The target was a nitrogen fixation protein from Hyphomicrobiales: MRVAVASDDFLNVTGHAGKAVRFLVYEAEANVPPREVGRLDLAADLTIHEFRCDGPHPLFGMRAVIAGSAGAGFVRRLAEHGVETAITAERDPATAVSHWAAGTLAPPGPHDHEGGCGCNCG

The starting binder was a nanobody, numbered sequentially along its chain: QVQLQESGGGLVQAGGSLRLSCAASGYTIDDLLTGWYRQAPGKEREFVAAIAYEDRTRYADSVKGRFTISRDNAKNTVYLQMNSLKPEDTAVYYCAAVVQIGTPKSYWGQGTQVTVSS

Every structure and every effect on binding was computed rather than measured.

The first mutant carried serine in place of Ile101 in the binder's CDR3 and was expected to leave affinity essentially unchanged. Isoleucine had rested against target Val25, Val37 and Gly38, whereas serine only grazed Arg39 and Leu40. The contacts did not explain why this loss was tolerated, and the starting design remained the template.

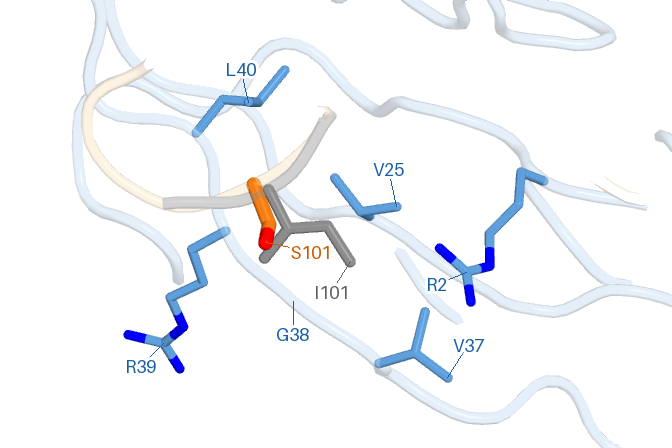
Serine (orange) in place of Ile101 (gray), with target residues including Val25, Val37 and Gly38 in blue. Dashes in these pictures mark polar contacts in a single prediction; only those that persist from model to model count as bonds in the text.

Glutamine in place of Ser106 in CDR3 was expected to enhance affinity. Serine had scarcely reached target Pro56, but glutamine lay against Gly55 and Pro56 and hydrogen-bonded to the backbones of Asp54 and Pro56, probably owing to its greater length. Binder Arg45 also gained a salt bridge to target Asp54. This mutant became the template.

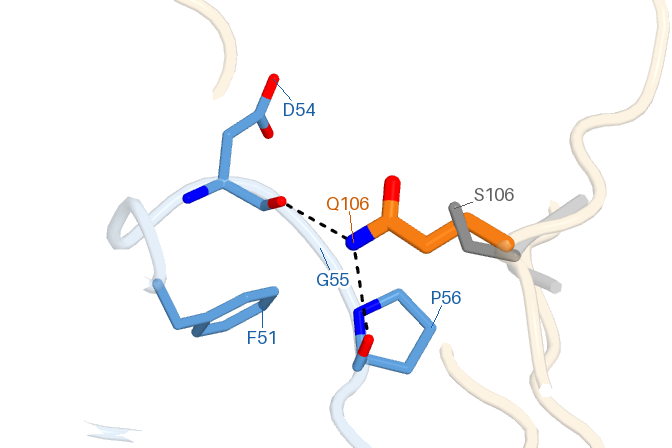
Glutamine in place of Ser106, near target Asp54, Gly55 and Pro56.

Valine in place of Leu33 in CDR1, with glutamate in place of Tyr53 in CDR2, made little difference to predicted affinity. Valine kept leucine's contact with target Gly61 but lost Pro56 and Phe60. Glutamate hydrogen-bonded to the backbone of target Arg2 but sat near the like-charged Glu27, so gains and losses may have cancelled. Neither substitution was kept.

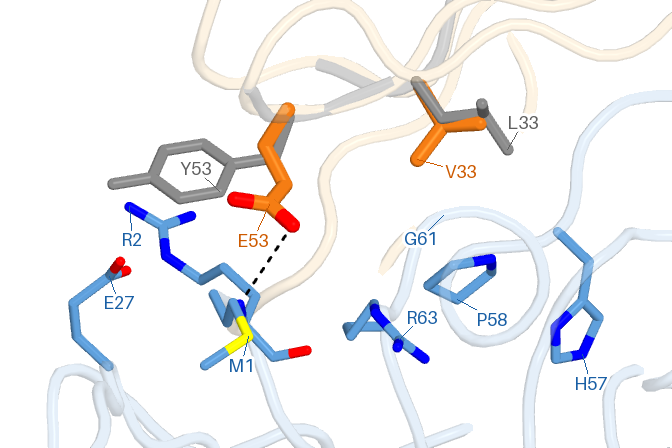
Valine in place of Leu33 and glutamate in place of Tyr53, with target Arg2, Glu27 and Gly61.

With proline in place of Arg58 in CDR2, affinity was expected to hold steady. Proline still touched target His81 but could not donate arginine's hydrogen bond to the Glu80 backbone. A new bond from binder Arg56 to the target's His81 backbone may have compensated. The template was unchanged.

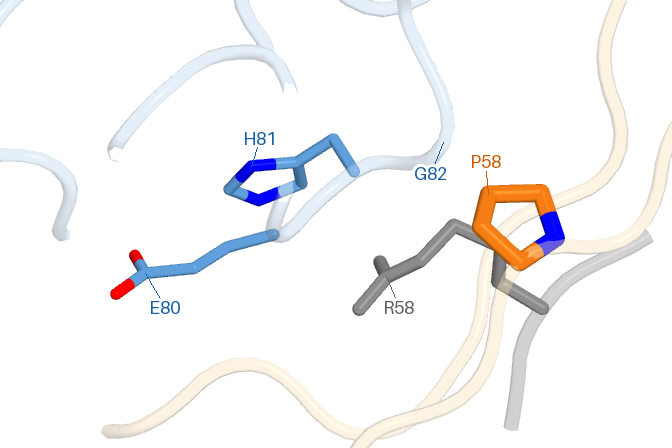
Proline in place of Arg58, beside target Glu80, His81 and Gly82.

Tyrosine in place of Leu33 was expected to reduce affinity. The ring met the same target residues as leucine, Pro56, Phe60 and Gly61, but binder Gln100 lost its hydrogen bonds to the target backbone at Pro58 and Gly61. The larger side chain may have disturbed that glutamine, and the mutant was set aside.

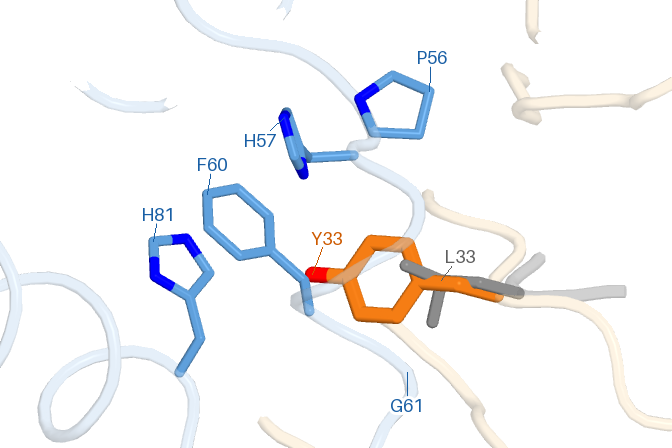
Tyrosine in place of Leu33, near target Pro56, Phe60 and Gly61.

Alanine in place of Val98 in CDR3 lowered predicted affinity. Valine had spanned target Pro56, His57 and Pro58, while alanine no longer reached Pro58. The lost nonpolar contact was the likely cause, and valine was retained.

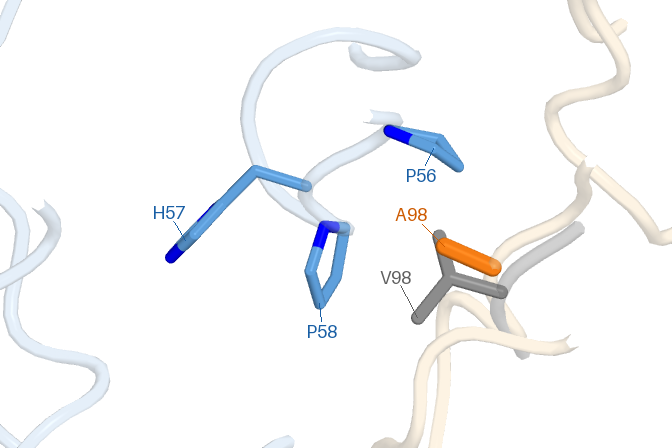
Alanine in place of Val98, with target Pro56, His57 and Pro58.

Leucine in place of Ala96, at the base of CDR3, was expected to reduce affinity sharply. Both residues contacted target Pro56, but binder Leu33 lost that proline, and binder Ala52 and Arg45 parted from target Gly61 and Asp54, respectively. This suggested too little room for leucine, and alanine stayed.

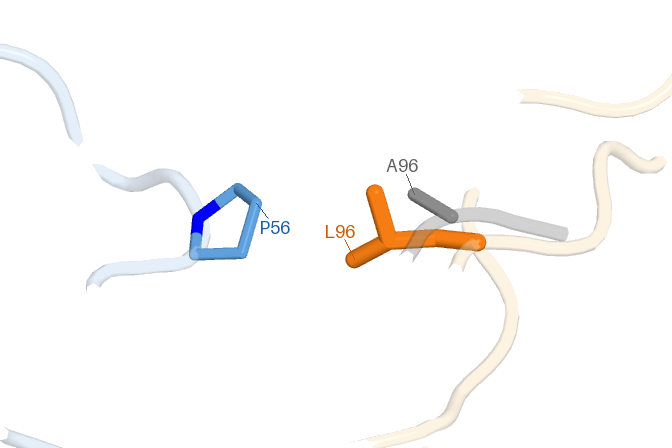
Leucine in place of Ala96, beside target Pro56.

The next mutant combined serine in place of Arg56 in CDR2 with isoleucine in place of Gln100 in CDR3, and its predicted affinity fell. Serine gave up arginine's hydrogen bond to the backbone of target Met62 and its contact with Arg63. Isoleucine exchanged hydrogen bonds to target Pro58 and Gly61 for nonpolar contact with Pro58. The two effects could not be separated, and neither substitution was carried forward.

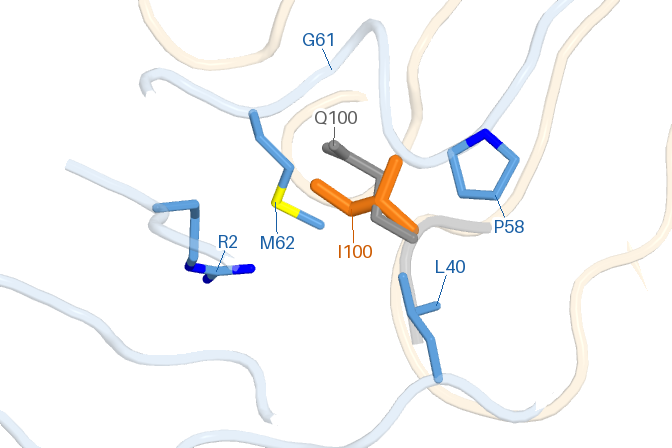
Isoleucine in place of Gln100, near target Pro58, Gly61 and Met62.

For phenylalanine in place of Leu33, a large reduction in affinity was expected. Contacts with target Pro56, Phe60 and Gly61 persisted, but binder Asp31 and Arg45 lost their salt bridges, and binder Gln100 its hydrogen bond to target Pro58. The ring appeared to shift this template's interface in a way that new framework contacts did not offset, and it was rejected.

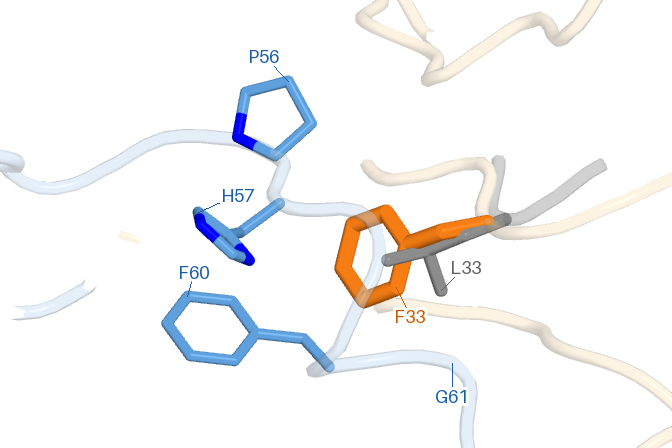
Phenylalanine in place of Leu33, with target Pro56, Phe60 and Gly61.

Aspartate in place of Leu33 left predicted affinity about level. It only skimmed target His57, Phe60 and Gly61, while the binder's framework residues Tyr37 and Phe47 gained contacts with target Asp54. Leucine's nonpolar contacts thus seemed dispensable, although the template kept them.

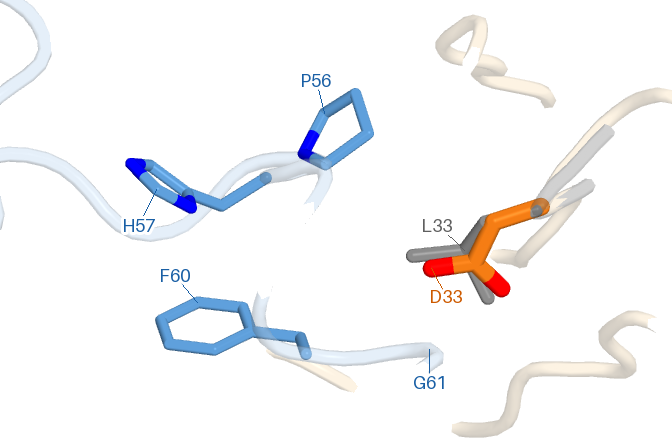
Aspartate in place of Leu33, near target His57, Phe60 and Gly61.

Lysine in place of Thr103 in CDR3 was expected to have little effect on affinity. It made fuller contact with target Asp41 than threonine had, but no salt bridge appeared despite the opposite charges. It was not adopted.

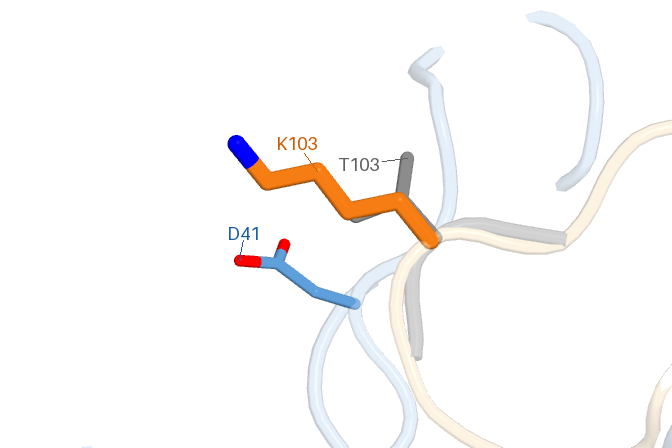
Lysine in place of Thr103, beside target Asp41.

Together, leucine in place of Glu54 in CDR2 and valine in place of Ala97 in CDR3 were expected to reduce affinity greatly. Leucine removed a charge near target Glu27 but forfeited a hydrogen bond to the Met1 backbone. Valine, like alanine, hardly met target Pro56, while binder Gln106 lost its hold on target Asp54 and Gly55. Either substitution could have been responsible, and both were dropped.

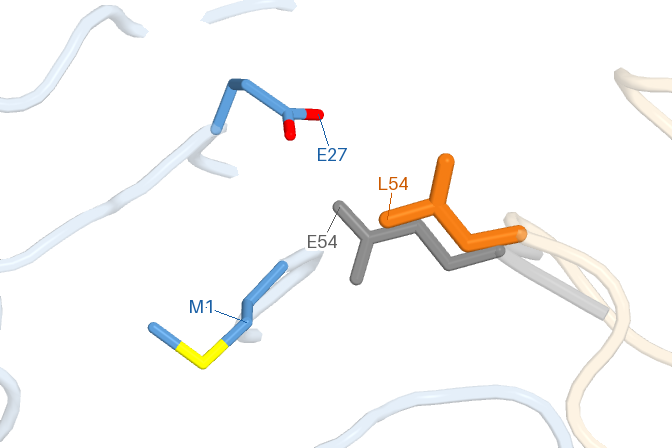
Leucine in place of Glu54, with target Met1 and Glu27.

Leucine in place of Gln100 was expected to enhance affinity. Glutamine's hydrogen bonds to the backbone of target Pro58 and Gly61 gave way to nonpolar contact with Pro58. Covering the proline ring may have been worth more than bonds that compete with water. Isoleucine had made a similar contact, but differed in shape and had been accompanied by the loss of binder Arg56. The Leu100 mutant became the template.

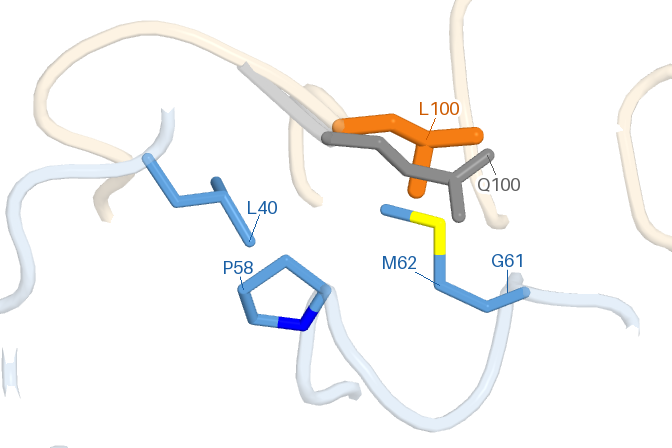
Leucine in place of Gln100, near target Leu40, Pro58, Gly61 and Met62.

Arginine in place of Leu100 caused a steep drop in predicted affinity. It restored a hydrogen bond to the backbone of target Gly61, but lost Pro58 and brought a positive charge close to target Arg2. Repulsion and lost nonpolar contact plausibly both contributed, and leucine was kept.

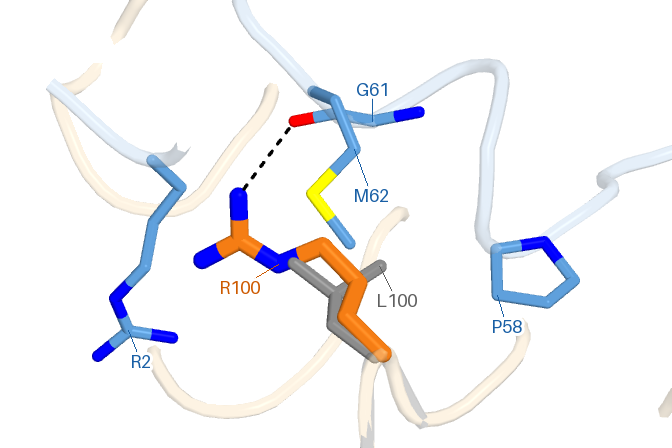
Arginine in place of Leu100, with target Arg2, Pro58 and Gly61.

A mutant with aspartate in place of Glu54 and asparagine in place of Gln106 was expected to bind much like the template. Both shorter side chains lost hydrogen bonds to the target backbone, at Met1 and Pro56 respectively. A regained salt bridge between binder Asp31 and target Arg2 may have helped balance this. The pair was not taken forward.

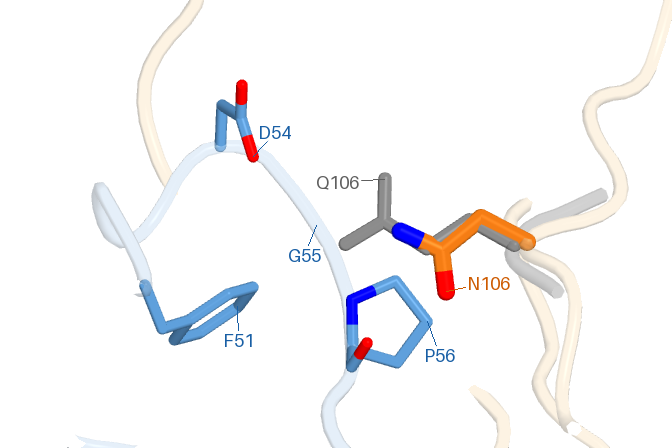
Asparagine in place of Gln106, near target Gly55 and Pro56.

Isoleucine in place of Glu54, paired with tryptophan in place of Gly102 in CDR3, was expected to reduce affinity. Isoleucine made no lasting target contact. Glycine had formed main-chain hydrogen bonds with target Arg39 and Asp41, whereas tryptophan only brushed that strand, perhaps because its bulk prevented close approach. Neither effect was isolated, and the template stood.

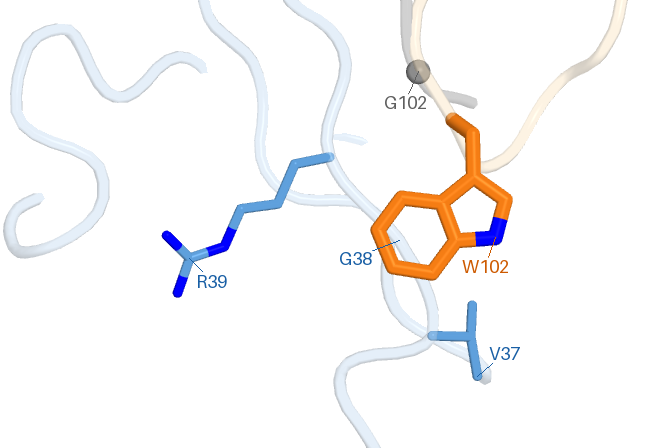
Tryptophan in place of Gly102, beside target Val37, Gly38 and Arg39.

Tyrosine in place of Leu33, combined with glycine in place of Pro104 in CDR3, was expected to enhance affinity greatly. Tyrosine kept the contacts with target Pro56, Phe60 and Gly61. Proline had pressed against target Leu40, Leu42 and Pro58, while glycine made only light contacts. Elsewhere, binder Asp31, Tyr53 and Arg56 gained interactions with target Arg2, Met1 and His81, respectively. Because tyrosine alone had been unfavorable in the Gln100 template, Leu100 or a more flexible CDR3 may have accommodated it, though neither new substitution could be credited separately. Both entered the template.

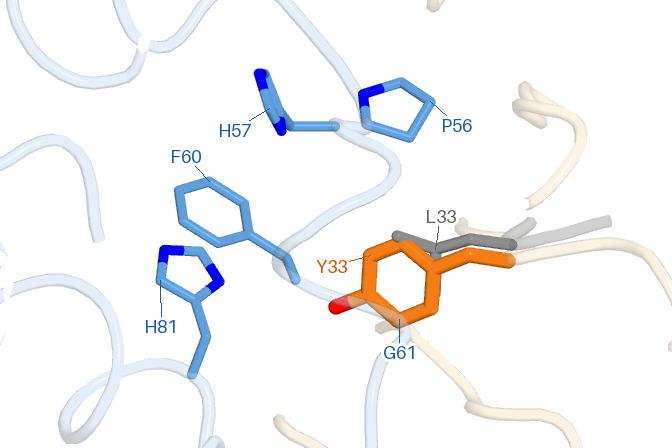
Tyrosine in place of Leu33, with target Pro56, Phe60, Gly61 and His81.

Valine in place of Ile101 was expected to be neutral for affinity. The smaller side chain preserved the contacts with target Val25 and Gly38, suggesting that isoleucine's extra carbon added little. The template was retained.

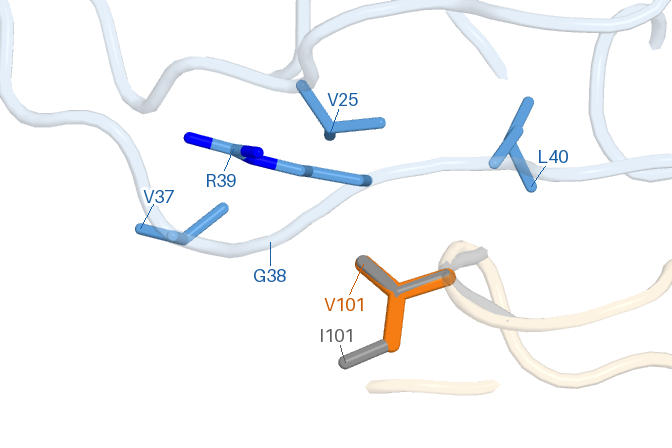
Valine in place of Ile101, near target Val25 and Gly38.

The best design carried Tyr33, Leu100, Gly104 and Gln106 and was expected to bind far more strongly than the starting nanobody, through a confidently modelled interface: QVQLQESGGGLVQAGGSLRLSCAASGYTIDDLYTGWYRQAPGKEREFVAAIAYEDRTRYADSVKGRFTISRDNAKNTVYLQMNSLKPEDTAVYYCAAVVLIGTGKQYWGQGTQVTVSS

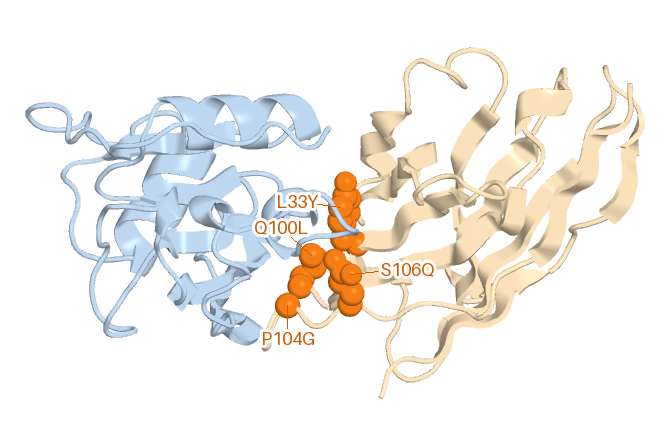
The final complex, with the target pale blue, the binder pale orange and side chains that differ from the start as orange spheres.

Overall, the predictions favored a binder that covered the target's Gly55 to Met62 loop with closely fitted side chains: a small Ala96, a Val98 large enough to reach target Pro58, a nonpolar Leu100 and an amide at position 106. Around these, binder Gly102 paired with the target strand at Arg39 and Asp41, binder Arg56 hydrogen-bonded to the target backbone, and binder Asp31 formed a salt bridge with target Arg2. Tyrosine at binder position 33 was favored only alongside Leu100 and Gly104, while positions 58, 101 and 103 tolerated the changes tried. The predictions disfavored bulk at 96, truncation at 98, positive charge at 100 and an aromatic residue introduced alone at 33. Less certainly, since the evidence came from double mutants, they also disfavored a hydrophobic residue at 54 and the loss of Arg56 or Gly102.